Client: How does a binder grip a site that mixes greasy side chains, charges and backbone groups needing hydrogen bonds? My target is a Peptostreptococcaceae methyltransferase domain protein: MIVLNSKYYLGTDFAEDLLNIARKRIGCNNSYDFQICDFINIYDNEVVKSNAPFNKVILAGLIMYINDEEFNICFENLLKVLDKEAMIYIASPIATKERLTLGDFYSNELNSEYNVIYRTIDEYIDVFKVLINNGFKIIENEMFLTDKKQYKETERHYFILNRG

My starting minibinder has 67 residues: VNPHEYILLPLAAADDDDDDDDDDADAEDEKNLFFIVFTNPYVNVEYLLSIFRRFLRVIRRVRRAKR

Folding the sequences together gives this model.
Amino acid sequence: MIVLNSKYYLGTDFAEDLLNIARKRIGCNNSYDFQICDFINIYDNEVVKSNAPFNKVILAGLIMYINDEEFNICFENLLKVLDKEAMIYIASPIATKERLTLGDFYSNELNSEYNVIYRTIDEYIDVFKVLINNGFKIIENEMFLTDKKQYKETERHYFILNRG
Amino acid sequence: VNPHEYILLPLAAADDDDDDDDDDADAEDEKNLFFIVFTNPYVNVEYLLSIFRRFLRVIRRVRRAKR
Repeated sequence: MIVLNSKYYLGTDFAEDLLNIARKRIGCNNSYDFQICDFINIYDNEVVKSNAPFNKVILAGLIMYINDEEFNICFENLLKVLDKEAMIYIASPIATKERLTLGDFYSNELNSEYNVIYRTIDEYIDVFKVLINNGFKIIENEMFLTDKKQYKETERHYFILNRG
Repeated sequence: VNPHEYILLPLAAADDDDDDDDDDADAEDEKNLFFIVFTNPYVNVEYLLSIFRRFLRVIRRVRRAKR
């Protein structure tokens, strides 16, 4: 079962295209569902609660917006909806040298100001300590090719954590 | 400067040579996959597809190693 958080999703076509392609690749009869769900408030979503536990997680374009004081509760809440055996894919840009917090950005799409936090790899490993202390191990820790047009101080990166 | 550009850049052109799903050797690798995905509206579909392909490859690798 696939559940997408679309709190900031501007078009159902992206979610539908992803679902159609996932359906082709997965080739299963399991239910698919799209829901608006705050990552912090995952318990408030009845579809998540009634379809838990999940054994595969993708976090993409999300964790760079989560402040340090929020990470522990986010991951503690995530753990409550995961199976005893689970795998988590986390994709985010990282800071290549030192932590970089960019504030006062304005997003025309969101019509609001926001902060973006680029953390070093070591900082993210510390952030993942809630998961690691609950049996997850980092099995992949890799950079993607660089964004040649943008910041020299960041790189695209992903982690895969596995339990079981 | 738009921080979403790191996520929204298309990745499909970089890995278009990866149409060889040659690891269909074990249909059991695809059973009991219960995904939950968190993303935002600025994430490019091709970026998410690249993630799914890579994630499925790792999932299959781990399942084969358990046997």

Consultant: It must replace the water it displaces with suitable partners. This one pairs a strand with the target's backbone and rests helices nearby. Every structure and binding verdict here is computed, not measured. Each step makes swaps in the best binder so far, the reference.

Client: How does Phe34Leu/Phe38Tyr change predicted affinity?

Consultant: It falls. The binder docks differently: Phe38 lies against target Cys37, Phe39, Ile42 and Leu59, whereas Tyr38 meets target Tyr65. A hydroxyl may suit that greasy pocket poorly, though Leu34 also changes backbone partners.

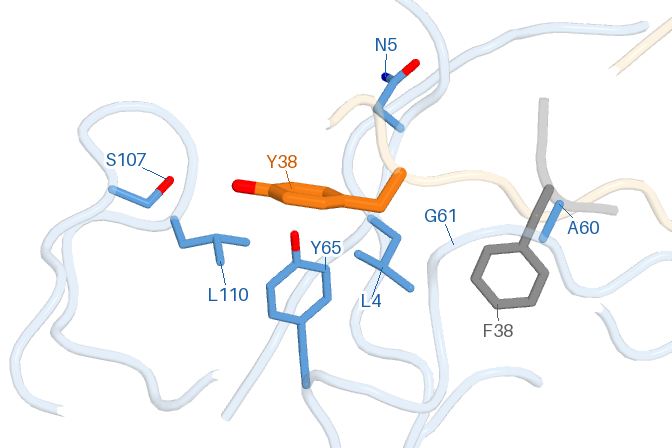
Phe38Tyr near target Ala60, Gly61 and Tyr65, with the old binder overlaid on the new pose, old side chain gray, new orange and target blue. Each close-up shows one of several predicted models, with close polar atoms joined by dashes; the text follows the consensus of the predictions, so the two can differ.

Client: Is Phe38Leu/Thr39Leu/Arg54Gln predicted to outperform the reference?

Consultant: No, it underperforms. In a changed pose, Leu39 loses threonine's hydrogen bond to target Ala60, and Leu38 moves to target Gly61, Leu62 and Tyr65. Gln54 still bonds to target Tyr89 but leaves target Phe144.

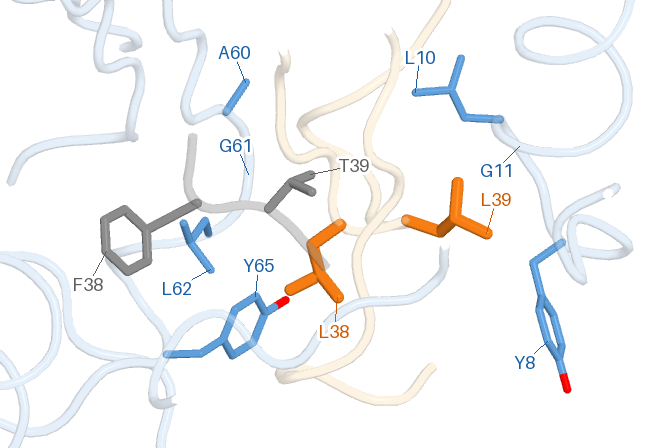
Phe38Leu/Thr39Leu near target Ala60, Leu62 and Tyr65, old binder overlaid on the new pose.

Client: Does Asn32Gln/Arg61Met favour binding or disfavour it?

Consultant: Disfavours it, as modelled. Uncharged Met61 cannot keep arginine's salt bridge to target Glu140. The binder repositions, and residue 32 trades its backbone bond with target Asn55 for bonds with target Tyr8 and Leu10.

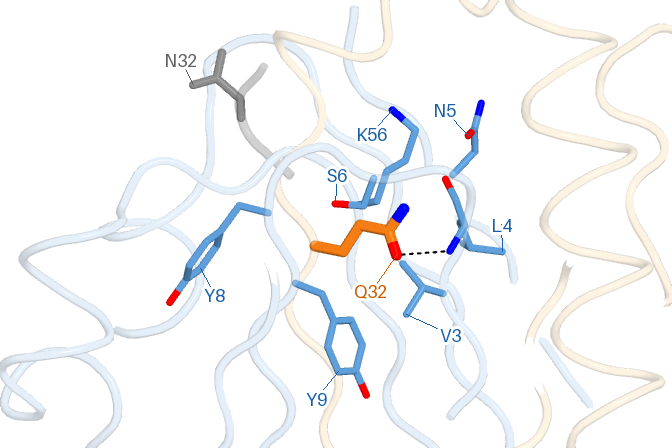
Asn32Gln near target Leu4, Ser6 and Tyr8, old binder overlaid on the new pose.

Client: What does Asp21Asn/Tyr42Asp/Leu56Val do to affinity?

Consultant: Predicted affinity falls. With the binder reoriented, residue 56 leaves target Arg25 for target Ile2 and Leu4. Residue 42, previously grazing target Glu109, makes a backbone bond to target Arg156. Residue 21 stays unengaged.

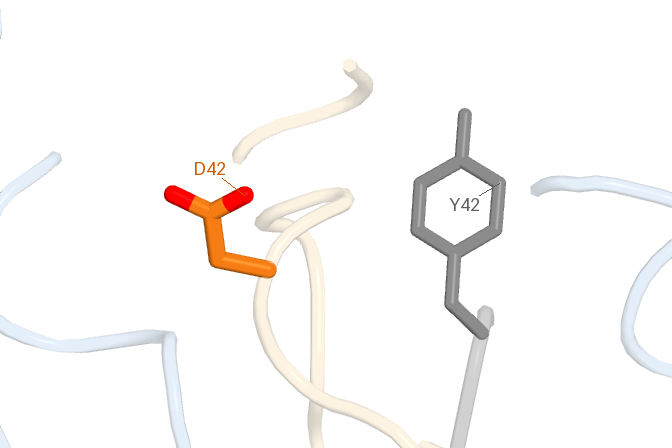
Tyr42Asp, old binder overlaid on the new pose.

Client: Does Tyr6Ile/Val58Glu beat the reference?

Consultant: No, predicted binding is far weaker, with no reliable placement. Tyr6 normally nestles among target Pro93, Tyr118, Tyr151 and Thr154, and Val58 against target Ile160. Removing the ring or putting charge beside that isoleucine could each hurt.

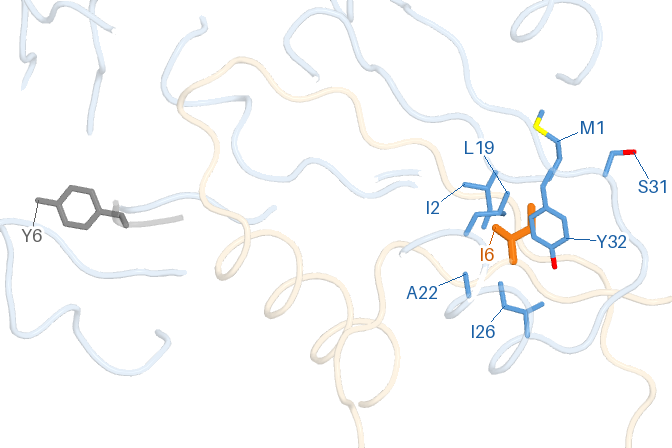
Tyr6Ile overlaid on the earlier pose, with target Met1, Ile2 and Ile26.

Client: Does His4Trp/Leu11Ile/Arg54Phe help or hinder binding?

Consultant: It greatly hinders predicted binding, leaving the pose uncertain. In the reference, His4 hydrogen-bonds to target Tyr65 and Tyr114, and Arg54 to target Tyr89, while Leu11 has no lasting partner. Greasier rings probably replace those polar groups poorly.

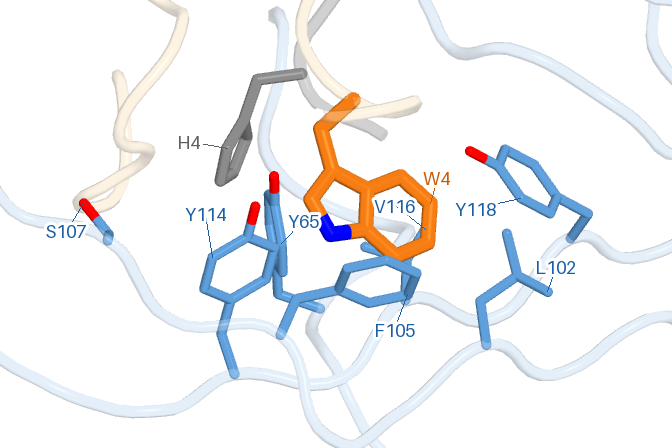
His4Trp with target Tyr65, Phe105 and Tyr114.

Client: Describe the affinity change from Leu11Tyr/Tyr42Gln.

Consultant: Predicted affinity falls sharply, and the binder sits differently. Tyr11 now brushes target Ile2, while residue 42 loses a faint touch on target Glu109. Such marginal contacts don't explain the drop.

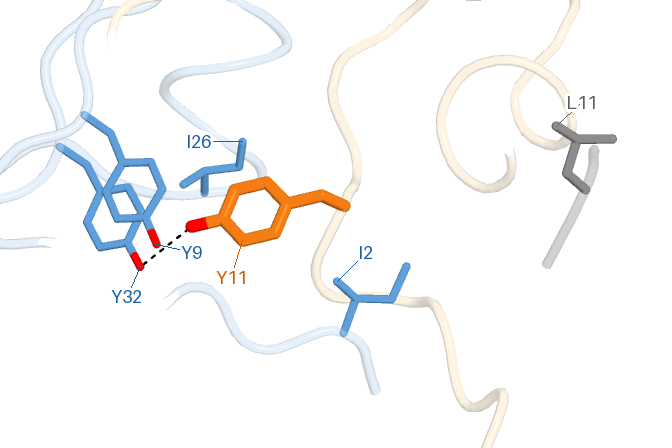
Leu11Tyr near target Ile2 and Tyr9, old binder overlaid on the new pose.

Client: Would Asn40Gln/Arg54Glu outperform the reference?

Consultant: No, it is predicted to do far worse, and no trustworthy pose emerges. Asn40's bond to the backbone of target Gly61 may depend on its length. Glu54 shortens and reverses the charge of a side chain lying against target Tyr89, Phe144 and Tyr158, and aromatic faces generally prefer cations.

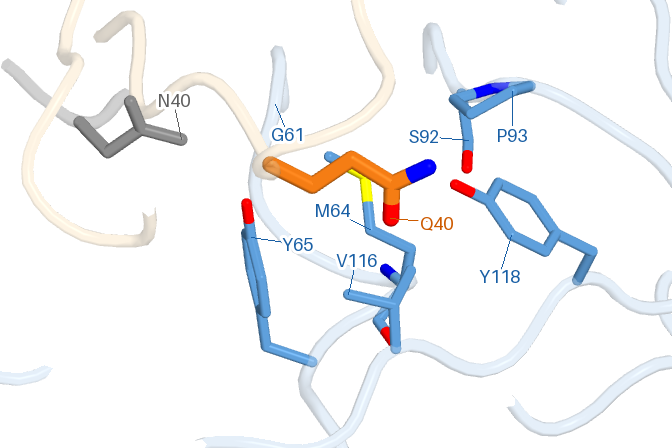
Asn40Gln overlaid on the earlier pose, with target Gly61, Met64 and Tyr65.

Client: Does Phe34Lys/Phe38Leu favour binding or disfavour it?

Consultant: Favours it in the prediction, so this becomes the reference. Lys34 keeps contact with target Phe54 and adds a hydrogen bond to target Asn51's backbone. Leu38 retains target Phe39, Ile42 and Leu59, and a shift brings binder Tyr6 and Leu9 new contacts with target Arg156. Phe38Leu also appears in an earlier losing combination, so neither swap earns sole credit.

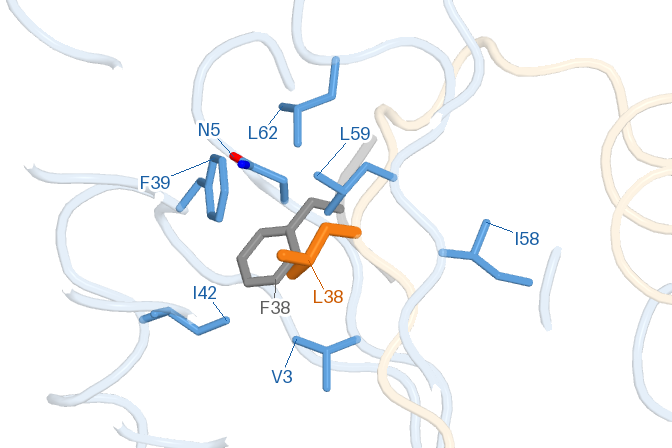
Phe38Leu with target Phe39, Ile42 and Leu59.

Client: How does affinity respond to Val1Gln/Asn2Ser/Leu33Asp?

Consultant: Predicted affinity rises, and all three carry forward. Leu33 only rests against target Lys56; Asp33 adds a salt bridge. Residue 1 exchanges packing on target Leu100 and Tyr118 for a hydrogen bond to target Tyr151, while Ser2 is unengaged. Either polar pairing may help, although binder Arg54 loses its bond to target Tyr89.

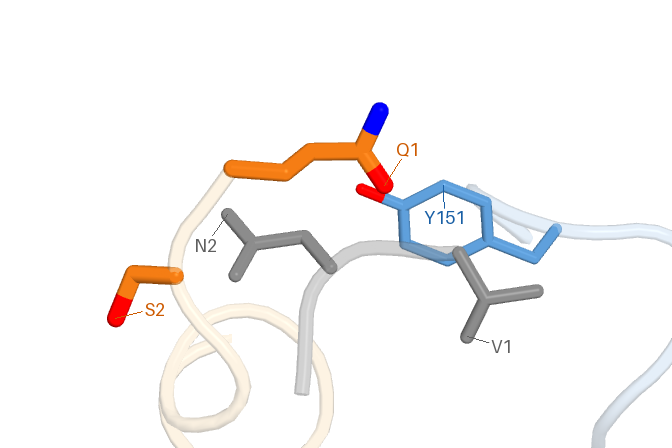
Val1Gln/Asn2Ser near target Tyr151, old binder overlaid on the new pose.

Client: Does Leu38Ala/Phe55Leu outperform this new reference?

Consultant: No, it is expected to bind less well. Ala38 preserves backbone pairing but, of its pocket, reaches only target Phe39. Leu55 loses target Lys56, Ile88 and Ile160. Both plausibly leave hydrophobic space underfilled.

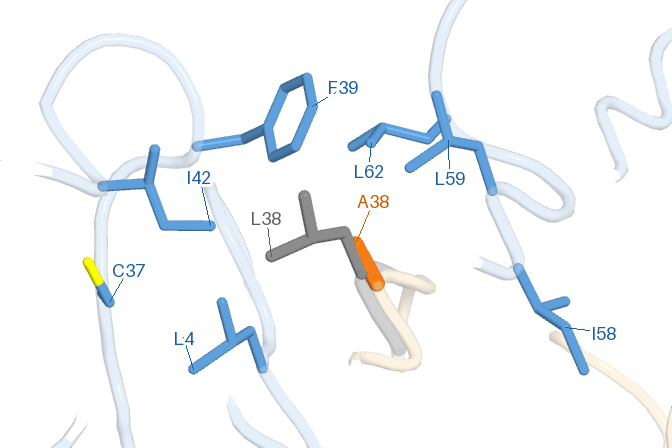
Leu38Ala with target Cys37, Phe39 and Leu59.

Client: Is Phe35Trp/Phe52Leu favourable or unfavourable?

Consultant: Neither, the prediction suggests, so the reference stays. Trp35 adds target Ile58 to its contacts, while Leu52 loses target Ile21 and only skims that same Ile58. Gain and loss may cancel as the pose shifts.

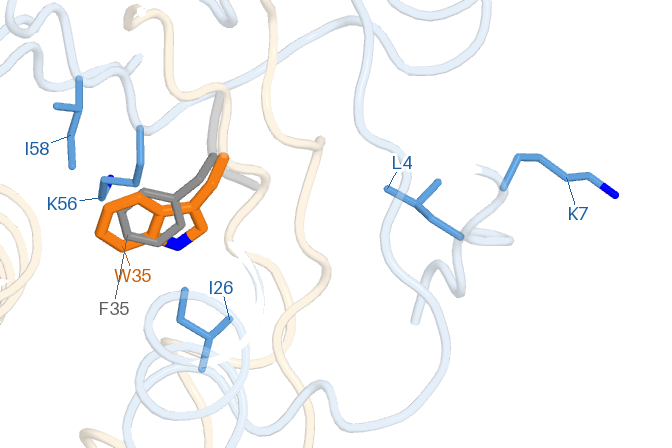
Phe35Trp with target Lys56 and Ile58.

Client: What happens to affinity with Leu38Val/Leu49Trp?

Consultant: Predicted affinity holds steady, and neither is kept. Val38 loses target Cys37 and Ile42 but retains target Phe39, Leu59 and Leu62, perhaps enough filling. Trp49 stays on target Ile21, trading target Asp17 for Arg25.

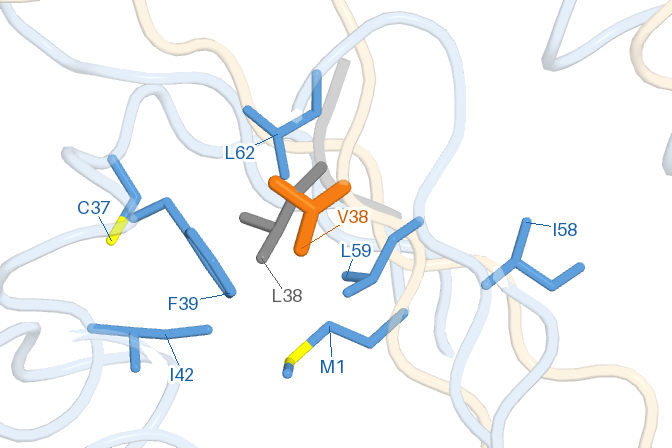
Leu38Val with target Phe39, Leu59 and Leu62.

Client: Does Asp20Glu/Phe55Tyr bind better than the reference?

Consultant: No, predicted performance is on par, and the reference stands. Residue 20 loses a glancing contact with target Arg25. Tyr55 keeps much of phenylalanine's packing and bonds to the backbones of target Val57 and Met87, perhaps just repaying the cost of burying its hydroxyl.

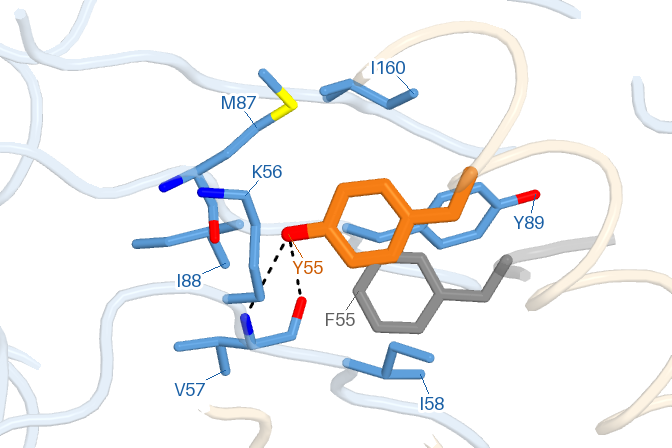
Phe55Tyr with target Val57, Met87 and Tyr89.

Client: Does Gln1Glu/Asp33Asn/Leu38Arg favour binding or disfavour it?

Consultant: Disfavours it, as computed. Glu1 loses the hydrogen bond to target Tyr151, and Asn33 the salt bridge to target Lys56. Arg38 brings charge to a greasy pocket and loses target Cys37, Ile42 and Leu59. Any of these could contribute.

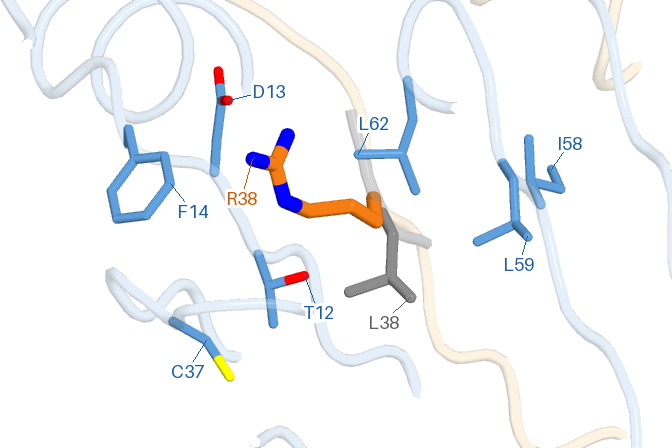
Leu38Arg with target Cys37, Leu59 and Leu62.

Client: Describe the effect of Leu11Val/Ile36Gln on affinity.

Consultant: Predicted affinity falls. Gln36 keeps its backbone pairing and target Phe54 but loses target Met1, Ile42, Val48 and Val57, suggesting an amide suits this oily patch poorly. Residue 11 also leaves target Phe144 and Arg156, which it touches in this reference.

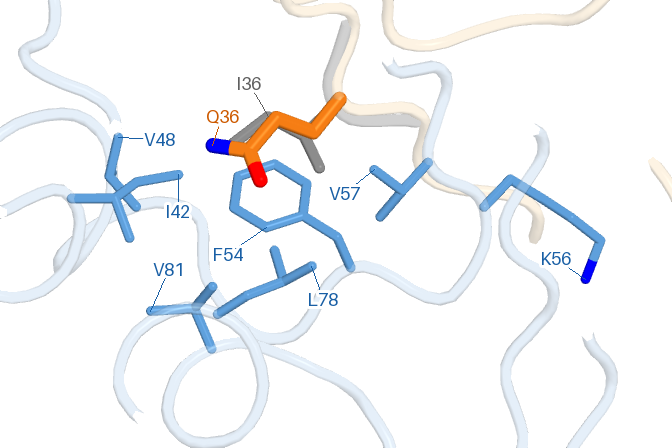
Ile36Gln with target Ile42, Val48, Phe54 and Val57.

Client: Which design comes out best overall?

Consultant: The predictions favour Val1Gln/Asn2Ser/Leu33Asp/Phe34Lys/Phe38Leu, whose interface is confidently modelled: QSPHEYILLPLAAADDDDDDDDDDADAEDEKNDKFIVLTNPYVNVEYLLSIFRRFLRVIRRVRRAKR

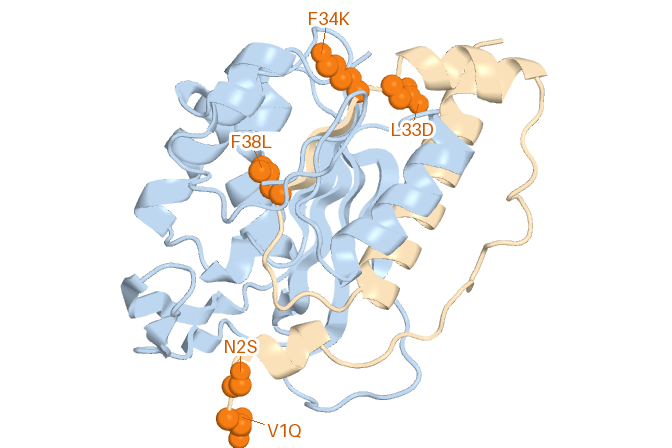
The whole final complex, target pale blue and binder pale orange, with side chains differing from the start as orange spheres.

Client: So what does this target want from a binder?

Consultant: The predictions favour a strand whose residues 34, 36 and 38 pair with the target backbone from Asn55 to Ala60, with isoleucine at 36 and a medium hydrophobe, leucine or perhaps valine, at 38. They favour aromatic rings at binder 6 and 55, and arginines at 54, against the target's aromatics, and 61, opposite target Glu140. Around these go polar partners: Gln1 for target Tyr151, Asp33 for target Lys56 and Lys34 for target Asn51.

They discourage charge or a tiny side chain at binder 38, polarity at 36, acids at 54 or 58, and losing the rings at 6 or 55. Because the swaps always come in groups, each single-position preference remains an inference.